# Reading a fimbrial protein surface with a nanobody

How do you grip a patch that is greasy in one spot and charged in the next? That is the problem posed by this fimbrial protein from Gammaproteobacteria, a building block of the hair-like fibers bacteria carry on their surface. Its strands offer oily side chains (Ile41, Phe161, Met162, Ile164) beside charged ones (Asp40, Arg89, Asp163, Glu165), and nearby loops add polar Asn47, Gln48 and Gln103. A binder has to satisfy both characters at once.

The target chain: MKIRSPLLYLFLATTLIAFSAGATTTTIRVSGEILPETCDINTDNLNQDIDLGEYSVTDFPTAGSVTKMVPFSLEMTNCTAGISAAKMRFSGTSLNSTIFALQGGGGDIGLELLNAGGQPLVPGALNRYTLNGGDNTLSFSMRLKSVKSSVTPGDLSATIFMDIEYE

The binder is a nanobody, a single antibody domain that reaches its target mostly through three loops, CDR1 to CDR3. Residues in both chains are numbered sequentially along the sequence shown.

The starting nanobody: QVQLVESGGGLVQAGGSLRLSCAASGITFSIDANGWYRQAPGKERELVAGILSDGSRTYYADSVKGRFTISRDNAKNTVYLQMNSLKPEDTAVYYCAAYVTTKKYRIYWGQGTQVTVSS

Structure prediction before any mutation:
Amino acid sequence: MKIRSPLLYLFLATTLIAFSAGATTTTIRVSGEILPETCDINTDNLNQDIDLGEYSVTDFPTAGSVTKMVPFSLEMTNCTAGISAAKMRFSGTSLNSTIFALQGGGGDIGLELLNAGGQPLVPGALNRYTLNGGDNTLSFSMRLKSVKSSVTPGDLSATIFMDIEYE
Amino acid sequence: QVQLVESGGGLVQAGGSLRLSCAASGITFSIDANGWYRQAPGKERELVAGILSDGSRTYYADSVKGRFTISRDNAKNTVYLQMNSLKPEDTAVYYCAAYVTTKKYRIYWGQGTQVTVSS
């Protein structure tokens, strides 16, 4: 059973229109481009399918069975001066309050995203991360988690959108 | 430079329909996905619908499932949001987004279009 994420969406949640980073007063249409207050985010480790390994149905003997955590990270560089926090959201279809739904698998297994402290990233919830001056790395992990004591074999995939707002 | 221009917003009665369009221009690179976000006054912006550039996968927020449909016309480089059975709580500014994940992560945003649903 392989987990493929055919689309990893990372975005800087900074807009010229109504973002939380400092006020930009736009009273006249400007012919140039105003860049949002942002960090550069390296997506090399997110532009690939993340392989959670192959598992058999016997690896999930009870509800709540989990697979090995697979780490991933966001590397942030060249942040606009004055940025002190990022608010991040991972959006996707939920299986339950803390688990993303997968395509395939009959709804018996979901994808759990975890922060660096091992806490679930709730689908659709906004989470705040303090950023230090200079470069920052935000660390996460993911794993499969069963919600039933019997799981259906099949290919599994998920599409998860991410957004970021800077403070 | 990349420009995203939304159209199709306006005032509509509850239960009515609107179709938003977002035309992209000035793109010299591949777009990986599109999204529609909305922001009501005093609320945080939320992703309402998303679609991969090949159309193979979509996402909908629970609050709009079954009522909204995202689609894309690659020949016109345009993404759409069909909004049916509109409710007053759908009132917001709607923003289209284009996601680029090659090399560096970037989201390009439109200026937004107002949707107002009266009861």
């Amino acid at each position: 059973m392989k987990i493929r994420s055919p689309l990893l969406y990372l975005f800087l949640a900074t807009t010229l229109i109504a973002f939380s980073a400092g006020a930009t007063t736009t009273t006249i249409r400007v012919s140039g481009e105003i860049l949002p207050e942002t960090c550069d985010i390296n997506t090399d480790n997110l532009n690939q399918d993340i392989d959670l390994g192959e598992y058999s149905v016997t690896d999930f003997p009870t509800a709540g069975s989990v697979t090995k955590m697979v780490p991933f990270s966001l590397e942030m560089t060249n942040c606009t001066a004055g940025i002190s926090a990022a608010k991040m959201r991972f959006s996707g279809t939920s299986l339950n309050s803390t688990i993303f739904a997968l395509q395939g698998g009959g709804g018996d297994i979901g994808l759990e995203l975890l922060n660096a402290g091992g806490q679930p990233l709730v689908p659709g919830a906004l989470n705040r991360y303090t950023l230090n001056g200079g470069d920052n790395t935000l660390s996460f992990s993911m794993r499969l988690k069963s919600v039933k004591s019997s799981v259906t074999p099949g290919d599994l995939s998920a599409t998860i959108f991410m957004d970021i707002e800077y403070e | 430079q990349v420009q995203l221009v939304e159209s199709g917003g306006g005032l509509v009665q509850a239960g009515g329909s609107l179709r938003l369009s977002c035309a992209a221009s000035g793109i010299t690179f591949s777009i990986d996905a599109n999204g529609w976000y909305r922001q009501a006054p005093g609320k945080e912006r939320e992703l309402v619908a998303g679609i991969l550039s090949d159309g193979s996968r979509t996402y909908y927020a629970d609050s709009v499932k079954g009522r909204f449909t995202i689609s894309r016309d690659n020949a016109k480089n345009t993404v759409y949001l069909q909004m049916n059975s509109l409710k007053p709580e759908d009132t917001a500014v709607y923003y289209c987004a284009a996601y680029v994940t090659t090399k560096k992560y970037r989201i390009y945003w439109g200026q937004g279009t107002q949707v107002t649903v009266s009861s």

Everything below, structures and binding outcomes alike, is computed; nothing has been measured in a laboratory.

## D32Y/Y105A

What happens if CDR1 gains an aromatic ring while CDR3 loses one? In the starting design, the binder's Asp32 has no steady contact. Tyr105 is busy: it packs against the target's Leu10, Phe11, Leu12, Ile41 and Thr43, and its side chain hydrogen-bonds to the backbone of Phe11 and Met162.

The variant scores far below the current lead, which remains the starting design. The model finds no dependable pose, so no new contacts can be read. Losing Tyr105's large ring probably hurts, though the two mutations are not separated.

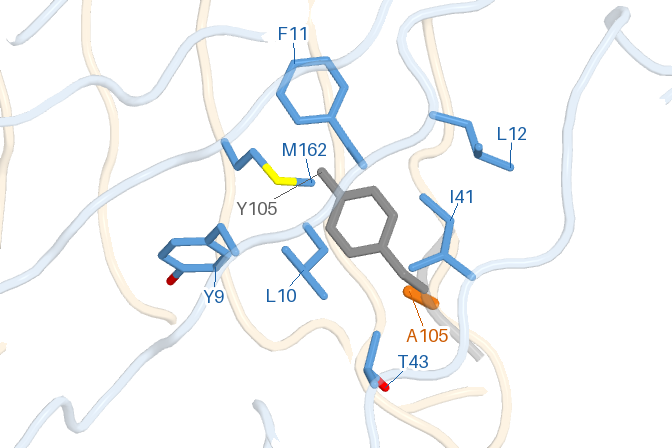
The binder's Y105A mutation, with the old side chain gray, the new one orange and target residues including Phe11, Ile41 and Met162 blue, the variant laid onto the earlier design's pose. The close-ups each come from a single predicted structure, whose polar contacts are dashed; the description keeps to bonds found in a majority of the models.

## G50I/T101Y/I107L

Can extra bulk tighten the fit? Gly50 in CDR2 only grazes the target's Phe161, and Thr101 in CDR3 lightly touches Leu10 and Asn47. Ile107, also in CDR3, packs against Phe11.

The prediction puts this variant far behind, and the lead stays put. Again the binder has no trustworthy placement. Gly50 has no side chain, so a branched isoleucine may simply be too big there, but any of the three mutations could be responsible.

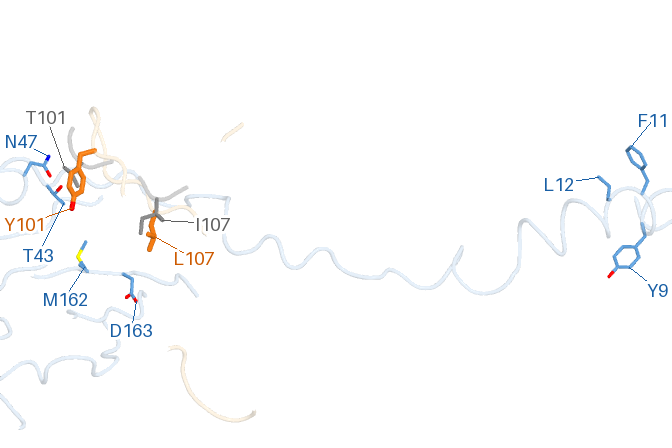
The binder's I107L and T101Y mutations near the target's Phe11, Asn47, Met162 and Asp163.

## D32F/L52W

Would two large aromatics find more to hold? Asp32 still has no steady partner, while Leu52 in CDR2 packs against the target's Tyr9.

This pair is predicted to be very harmful, and the lead is unchanged. No reliable pose emerges, and the earlier contacts do not explain why.

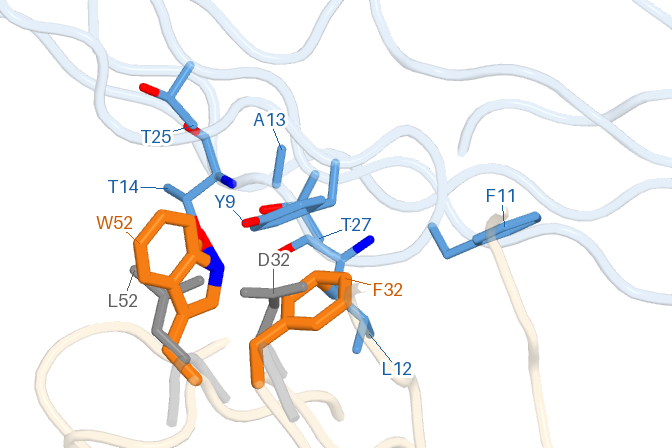
The binder's L52W and D32F mutations near the target's Tyr9, Phe11 and Leu12.

## Y99F/T102Y

What if one CDR3 tyrosine sheds its hydroxyl and a neighboring threonine becomes a tyrosine? Tyr99 packs against the target's Phe11 and Phe161; Thr102 has no steady contact.

The variant comes out ahead in the prediction and becomes the current lead. Phe99 keeps its packing on Phe161, and Tyr102 still touches nothing steadily. The pose shifts: the binder's Ile107 now packs on Asp163, while Trp109 lets go of Thr15. A less polar ring suits an oily neighbor like Phe161, which may help, but the mutations arrive together and the shift clouds the credit.

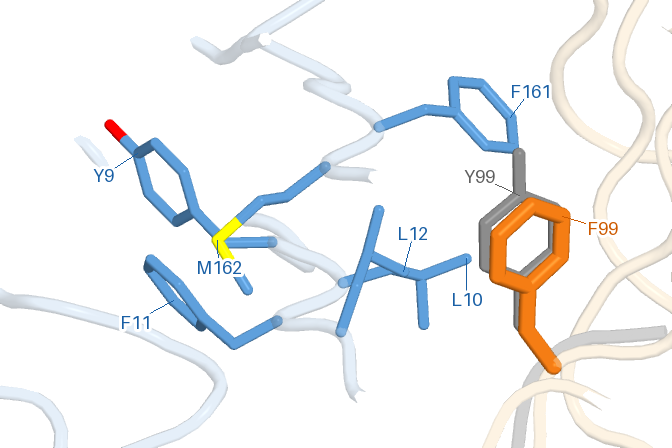
The binder's Y99F mutation near the target's Phe11, Phe161 and Met162.

## L52D/T101L

Can an acid replace an oily residue in CDR2 while CDR3 becomes greasier? In the new lead, Leu52 packs on the target's Thr159, and Thr101 brushes Phe11 and Gln48.

The variant scores below the current lead, which is kept. Asp52 hardly contacts Thr159. Leu101 packs on Thr43 and hydrogen-bonds to it through its own backbone, and the binder's Glu44 gains a salt bridge with Arg89, but Glu44 loses Leu126 and Leu47 loses Ser91. Small, charged Asp52 likely gives up Leu52's packing, and the gains do not make up the difference.

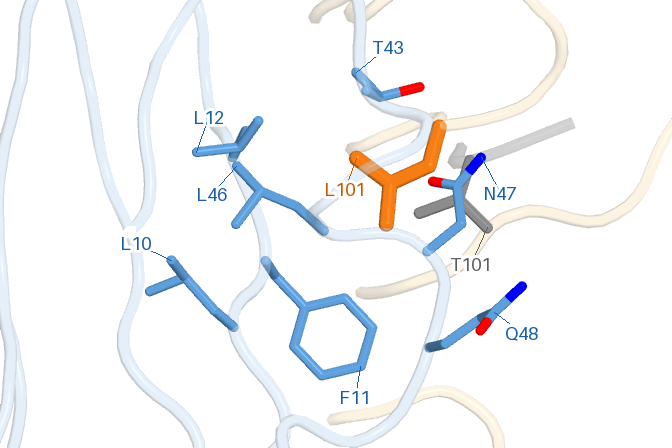
The binder's T101L mutation near the target's Phe11, Thr43, Asn47 and Gln48.

## Y59N/Y105R/R106N

How much do two tyrosines and an arginine matter? Tyr59 in CDR2 packs on the target's Gly92, Thr93 and Phe161. Tyr105 packs on Phe11 and pairs backbone to backbone with Ile41, and Arg106 forms a salt bridge with Asp40.

Replacing all three is predicted to diminish binding badly, so the lead stands. The model cannot place the variant with any certainty. Uncharged asparagine cannot restore the salt bridge to Asp40, a plausible part of the loss, but not one that can be isolated.

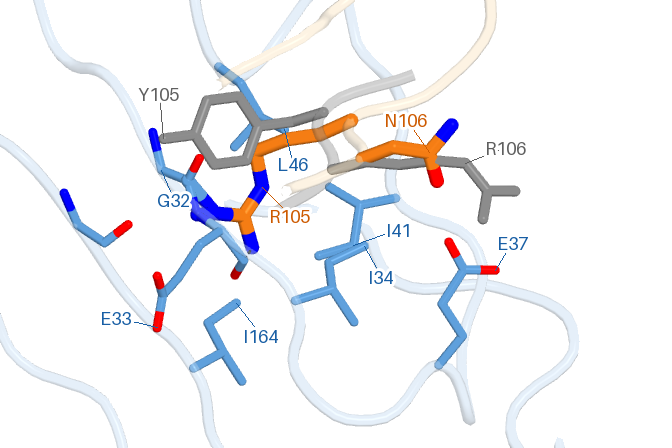
The binder's Y105R and R106N mutations near the target's Ile41, Leu46, Met162 and Ile164.

## G50N/L52I/R106P

Does a gentler CDR2 change survive alongside a proline in CDR3? Gly50 grazes the target's Phe161, Leu52 packs on Thr159, and Arg106 holds its salt bridge with Asp40.

It does not: the variant falls far behind, and the lead carries on. No pose can be trusted here either. Proline carries no charge to offer Asp40, which probably contributes, though the CDR2 mutations may also do damage.

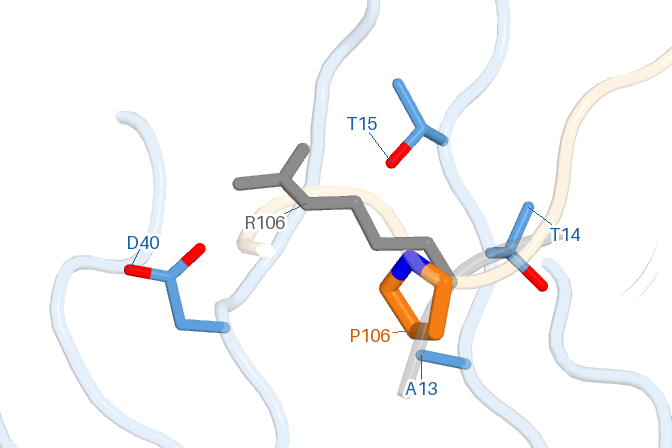
The binder's R106P mutation near the target's Thr14, Thr15 and Asp40, the variant laid onto the earlier design's pose.

## L52S/I107Y

What if CDR2 turns small and polar while CDR3 gains a ring? Leu52 packs on the target's Thr159, and Ile107 on Asp163.

This variant scores far below the lead, which is retained. The modelled complex is too uncertain to show what either new side chain does. Serine offers less oily surface than leucine, one possible cause among the two mutations.

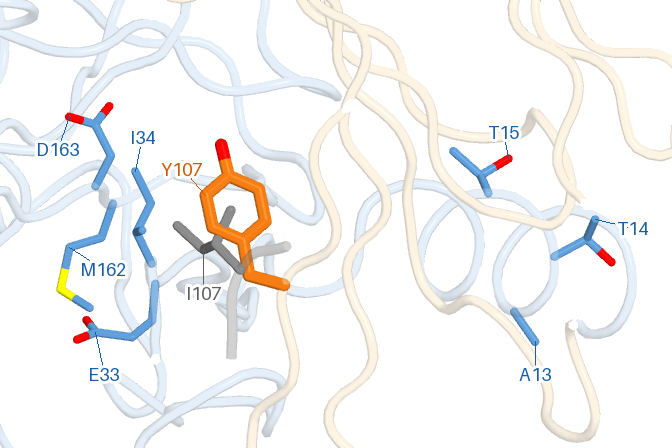
The binder's I107Y mutation near the target's Thr14, Met162 and Asp163.

## R57E/F99D

Can two acids work where a base and an aromatic ring sit now? Arg57 in CDR2 packs on the target's Leu7 and hydrogen-bonds to Ser157. Phe99 packs on Phe161.

The double mutation is predicted to be severely harmful, and the lead does not change. The variant has no dependable pose. Placing a charged aspartate where a ring met Phe161 is a poor chemical match, and Glu57 reverses a charge, but their effects cannot be told apart.

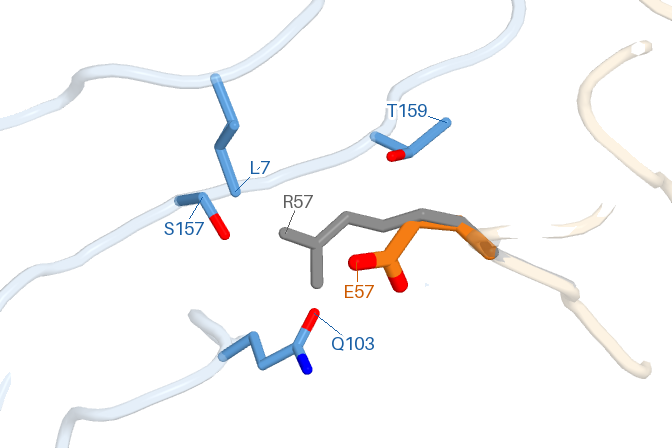
The binder's R57E mutation near the target's Leu7, Gln103, Ser157 and Thr159, the variant laid onto the earlier design's pose.

## Y105W/I107Q

Would a wider ring beside a polar side chain suit the mixed strand surface? Tyr105 packs on the target's Phe11 and shares backbone hydrogen bonding with Ile41; Ile107 packs on Asp163.

The prediction favors this variant, which becomes the current lead. Trp105 keeps the backbone link and packs on Ile41, Leu46, Met162 and Ile164. Gln107 packs on Ile164, and its side chain hydrogen-bonds to that residue's backbone. The pose shifts, and Phe99 loses its firm packing on Phe161. Tryptophan's large aromatic surface plausibly suits this oily cluster, though glutamine may share the credit.

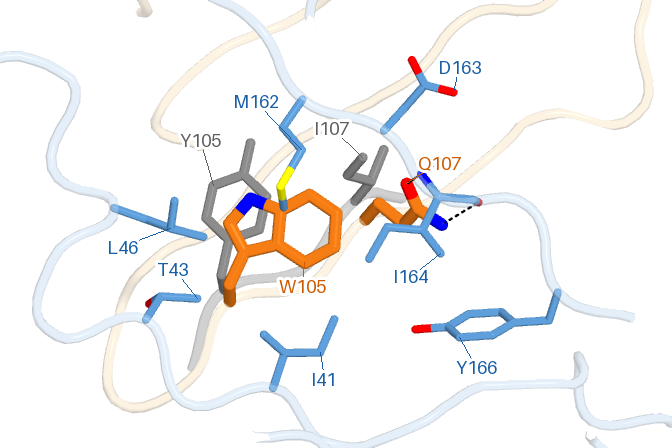
The binder's Y105W and I107Q mutations near the target's Ile41, Leu46, Met162 and Ile164.

## L52G/F99N

Now that Phe99 only skims the target's Phe161, Met162 and Asp163, is it still needed? This variant tests that while also stripping the side chain from Leu52, which packs on Thr159.

It scores far below the current lead, which holds. Neither Gly52 nor Asn99 makes a steady contact. In a shifted pose, the binder's Asp32 and Thr101 gain hydrogen bonds to Asn47, but Tyr37 loses its bond to Asp163 and Arg57 its bonds to Gln103 and Ser157. Two oily side chains vanish together, which likely weakens the predicted grip.

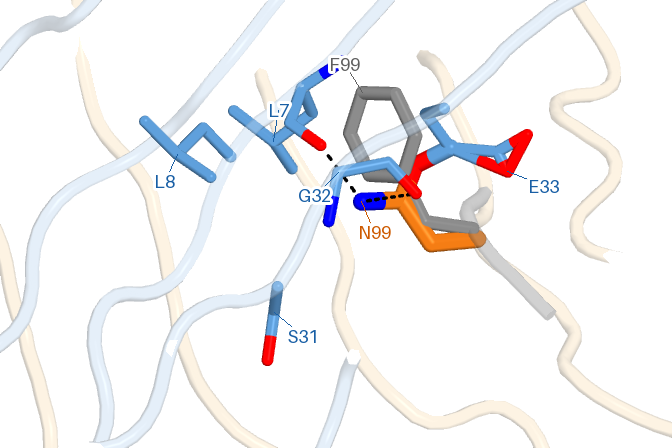
The binder's F99N mutation near the target's Leu7, Leu8 and Ser31, the old binder laid onto the new pose.

## N34E/R57W

Can packing alone do Arg57's job? In the lead, that residue packs on the target's Gln103 and Thr159 and hydrogen-bonds to Gln103 and Ser157. Asn34 in CDR1 just touches Phe161.

The variant comes out behind, leaving the lead in place. Trp57 keeps the packing but loses both hydrogen bonds, and Glu34 still only touches Phe161. Ala33 and Phe99 gain packing on Phe161, while Tyr59 loses it there and Trp105 loses Leu46. The missing polar contacts offer a likely reason, with Glu34 as a possible accomplice.

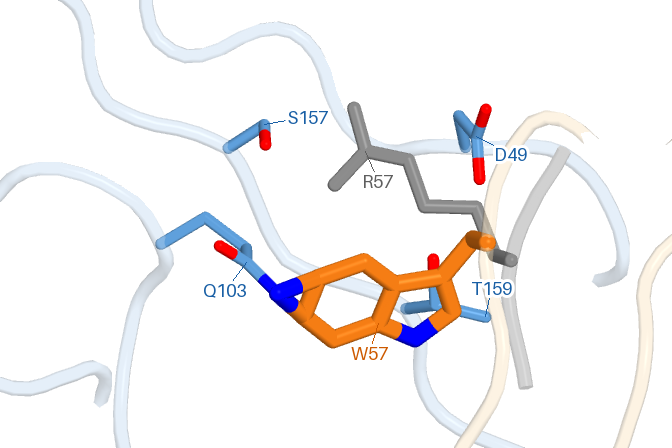
The binder's R57W mutation near the target's Asp49, Gln103, Ser157 and Thr159.

## K104L/W105A

What remains if CDR3 gives up a charge and its largest ring? Lys104 packs on the target's Asp40 and forms a salt bridge with it. Trp105 covers Ile41, Leu46, Met162 and Ile164.

The pair is predicted to diminish binding greatly, and the lead persists. Leu104 packs on Asp40 and Asn42 without the salt bridge; Ala105 keeps its backbone link to Ile41 but packs on that residue alone. In a shifted pose, Asp32 gains packing on Asn47 and Arg57 loses its bond to Gln103. Alanine is too small to cover what tryptophan covered, probably a cost on top of the lost charge pairing.

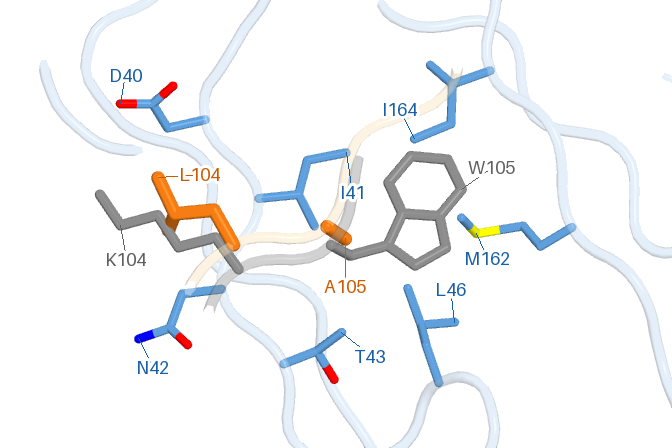
The binder's W105A and K104L mutations near the target's Asp40, Ile41, Leu46 and Met162.

## I51L/R57K

Is arginine essential at position 57, or will another positive residue do? Arg57 has the packing and hydrogen bonds described above, and Ile51 in CDR2 barely meets the target's Phe161.

This variant scores level with the lead, so the change is predicted to be harmless but is not carried forward. Lys57 packs on Thr159 without the hydrogen bonds, Leu51 touches Phe161 as lightly as before, and the pose shifts. Retaining the positive charge may be what cushions the loss.

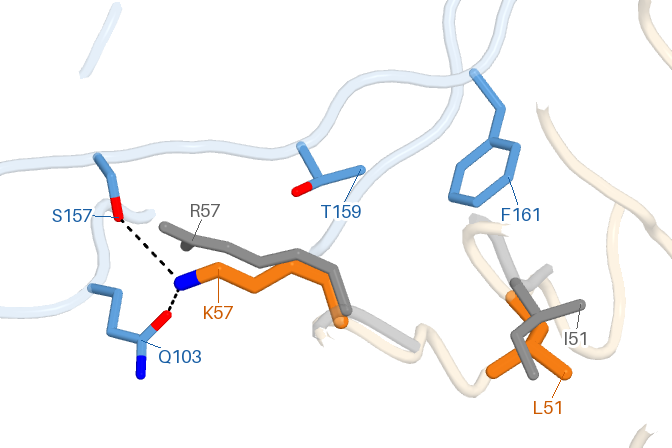
The binder's R57K and I51L mutations near the target's Gln103, Ser157, Thr159 and Phe161.

## F29S/D32I/K104H

Can CDR1 be made useful while histidine replaces Lys104? Phe29 and Asp32 have no steady contacts; Lys104 packs on the target's Asp40 and pairs with its charge.

The triple mutation is predicted to boost binding, and it becomes the current lead. Ile32 packs on Asn47 and Gln48. His104 still packs on Asp40, trading the salt bridge for a hydrogen bond to Asn42, while Ser29 remains without a steady contact. The new CDR1 packing is a reasonable source of the gain, but the three mutations are not tested apart.

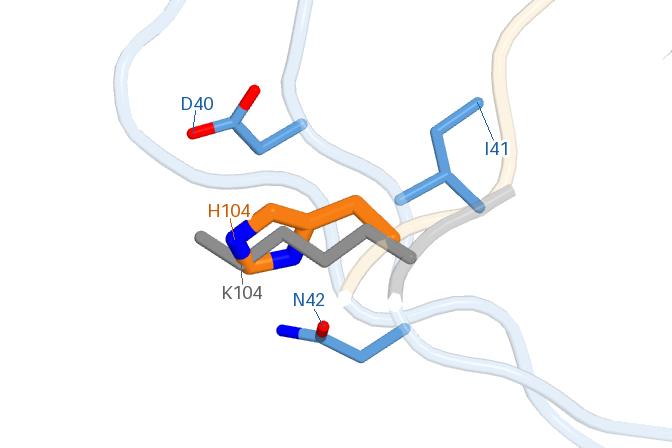
The binder's K104H mutation near the target's Asp40, Ile41 and Asn42.

## What this target wants from a binder

This last variant is the overall best, predicted to be far better than the starting design.

The final nanobody: QVQLVESGGGLVQAGGSLRLSCAASGITSSIIANGWYRQAPGKERELVAGILSDGSRTYYADSVKGRFTISRDNAKNTVYLQMNSLKPEDTAVYYCAAFVTYKHWRQYWGQGTQVTVSS

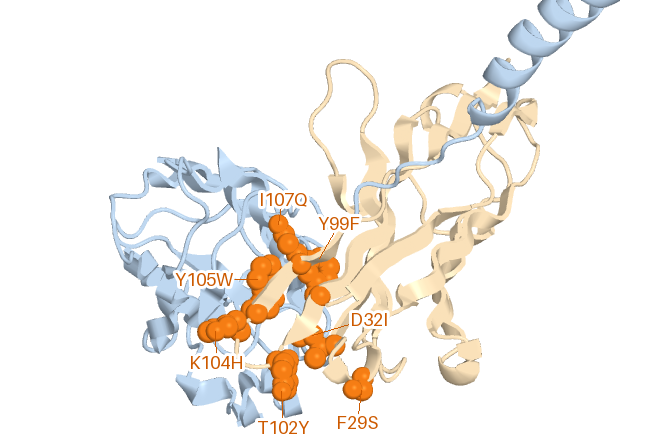
The whole final complex, with the target pale blue, the binder pale orange and the side chains that differ from the start as orange spheres.

The predictions favor a CDR3 that carries most of the interface. Position 105 wants a large aromatic, best as tryptophan over the target's Ile41, Leu46, Met162 and Ile164; alanine and arginine both fare badly, always with partner mutations. Position 99 favors phenylalanine and does poorly with aspartate or asparagine. Arg106 is worth keeping for Asp40, since variants with asparagine or proline there fall far behind. Position 104 seems to want a polar side chain that can engage Asp40 or Asn42, and position 107 favors glutamine over the leucine and tyrosine tried earlier in other backgrounds.

In CDR2, Leu52 looks hard to replace: tryptophan, aspartate, isoleucine, serine and glycine all appear in losing variants, though never alone. Position 57 favors a positive charge, with arginine and lysine about equal and glutamate or tryptophan behind. Gly50 is best left small, and Tyr59, whose only replacement sits in a losing triple, is best left alone. In CDR1, isoleucine at position 32 appears in the best design, while tyrosine and phenylalanine appear in failed variants of the starting one.

The general advice, then, is to cover the oily strand residues with broad aromatics, answer Asp40 with positive or hydrogen-bonding groups, and avoid acids or abrupt shrinkage at the packing positions. Because every variant combines mutations, single changes would be the natural way to test each of these lessons.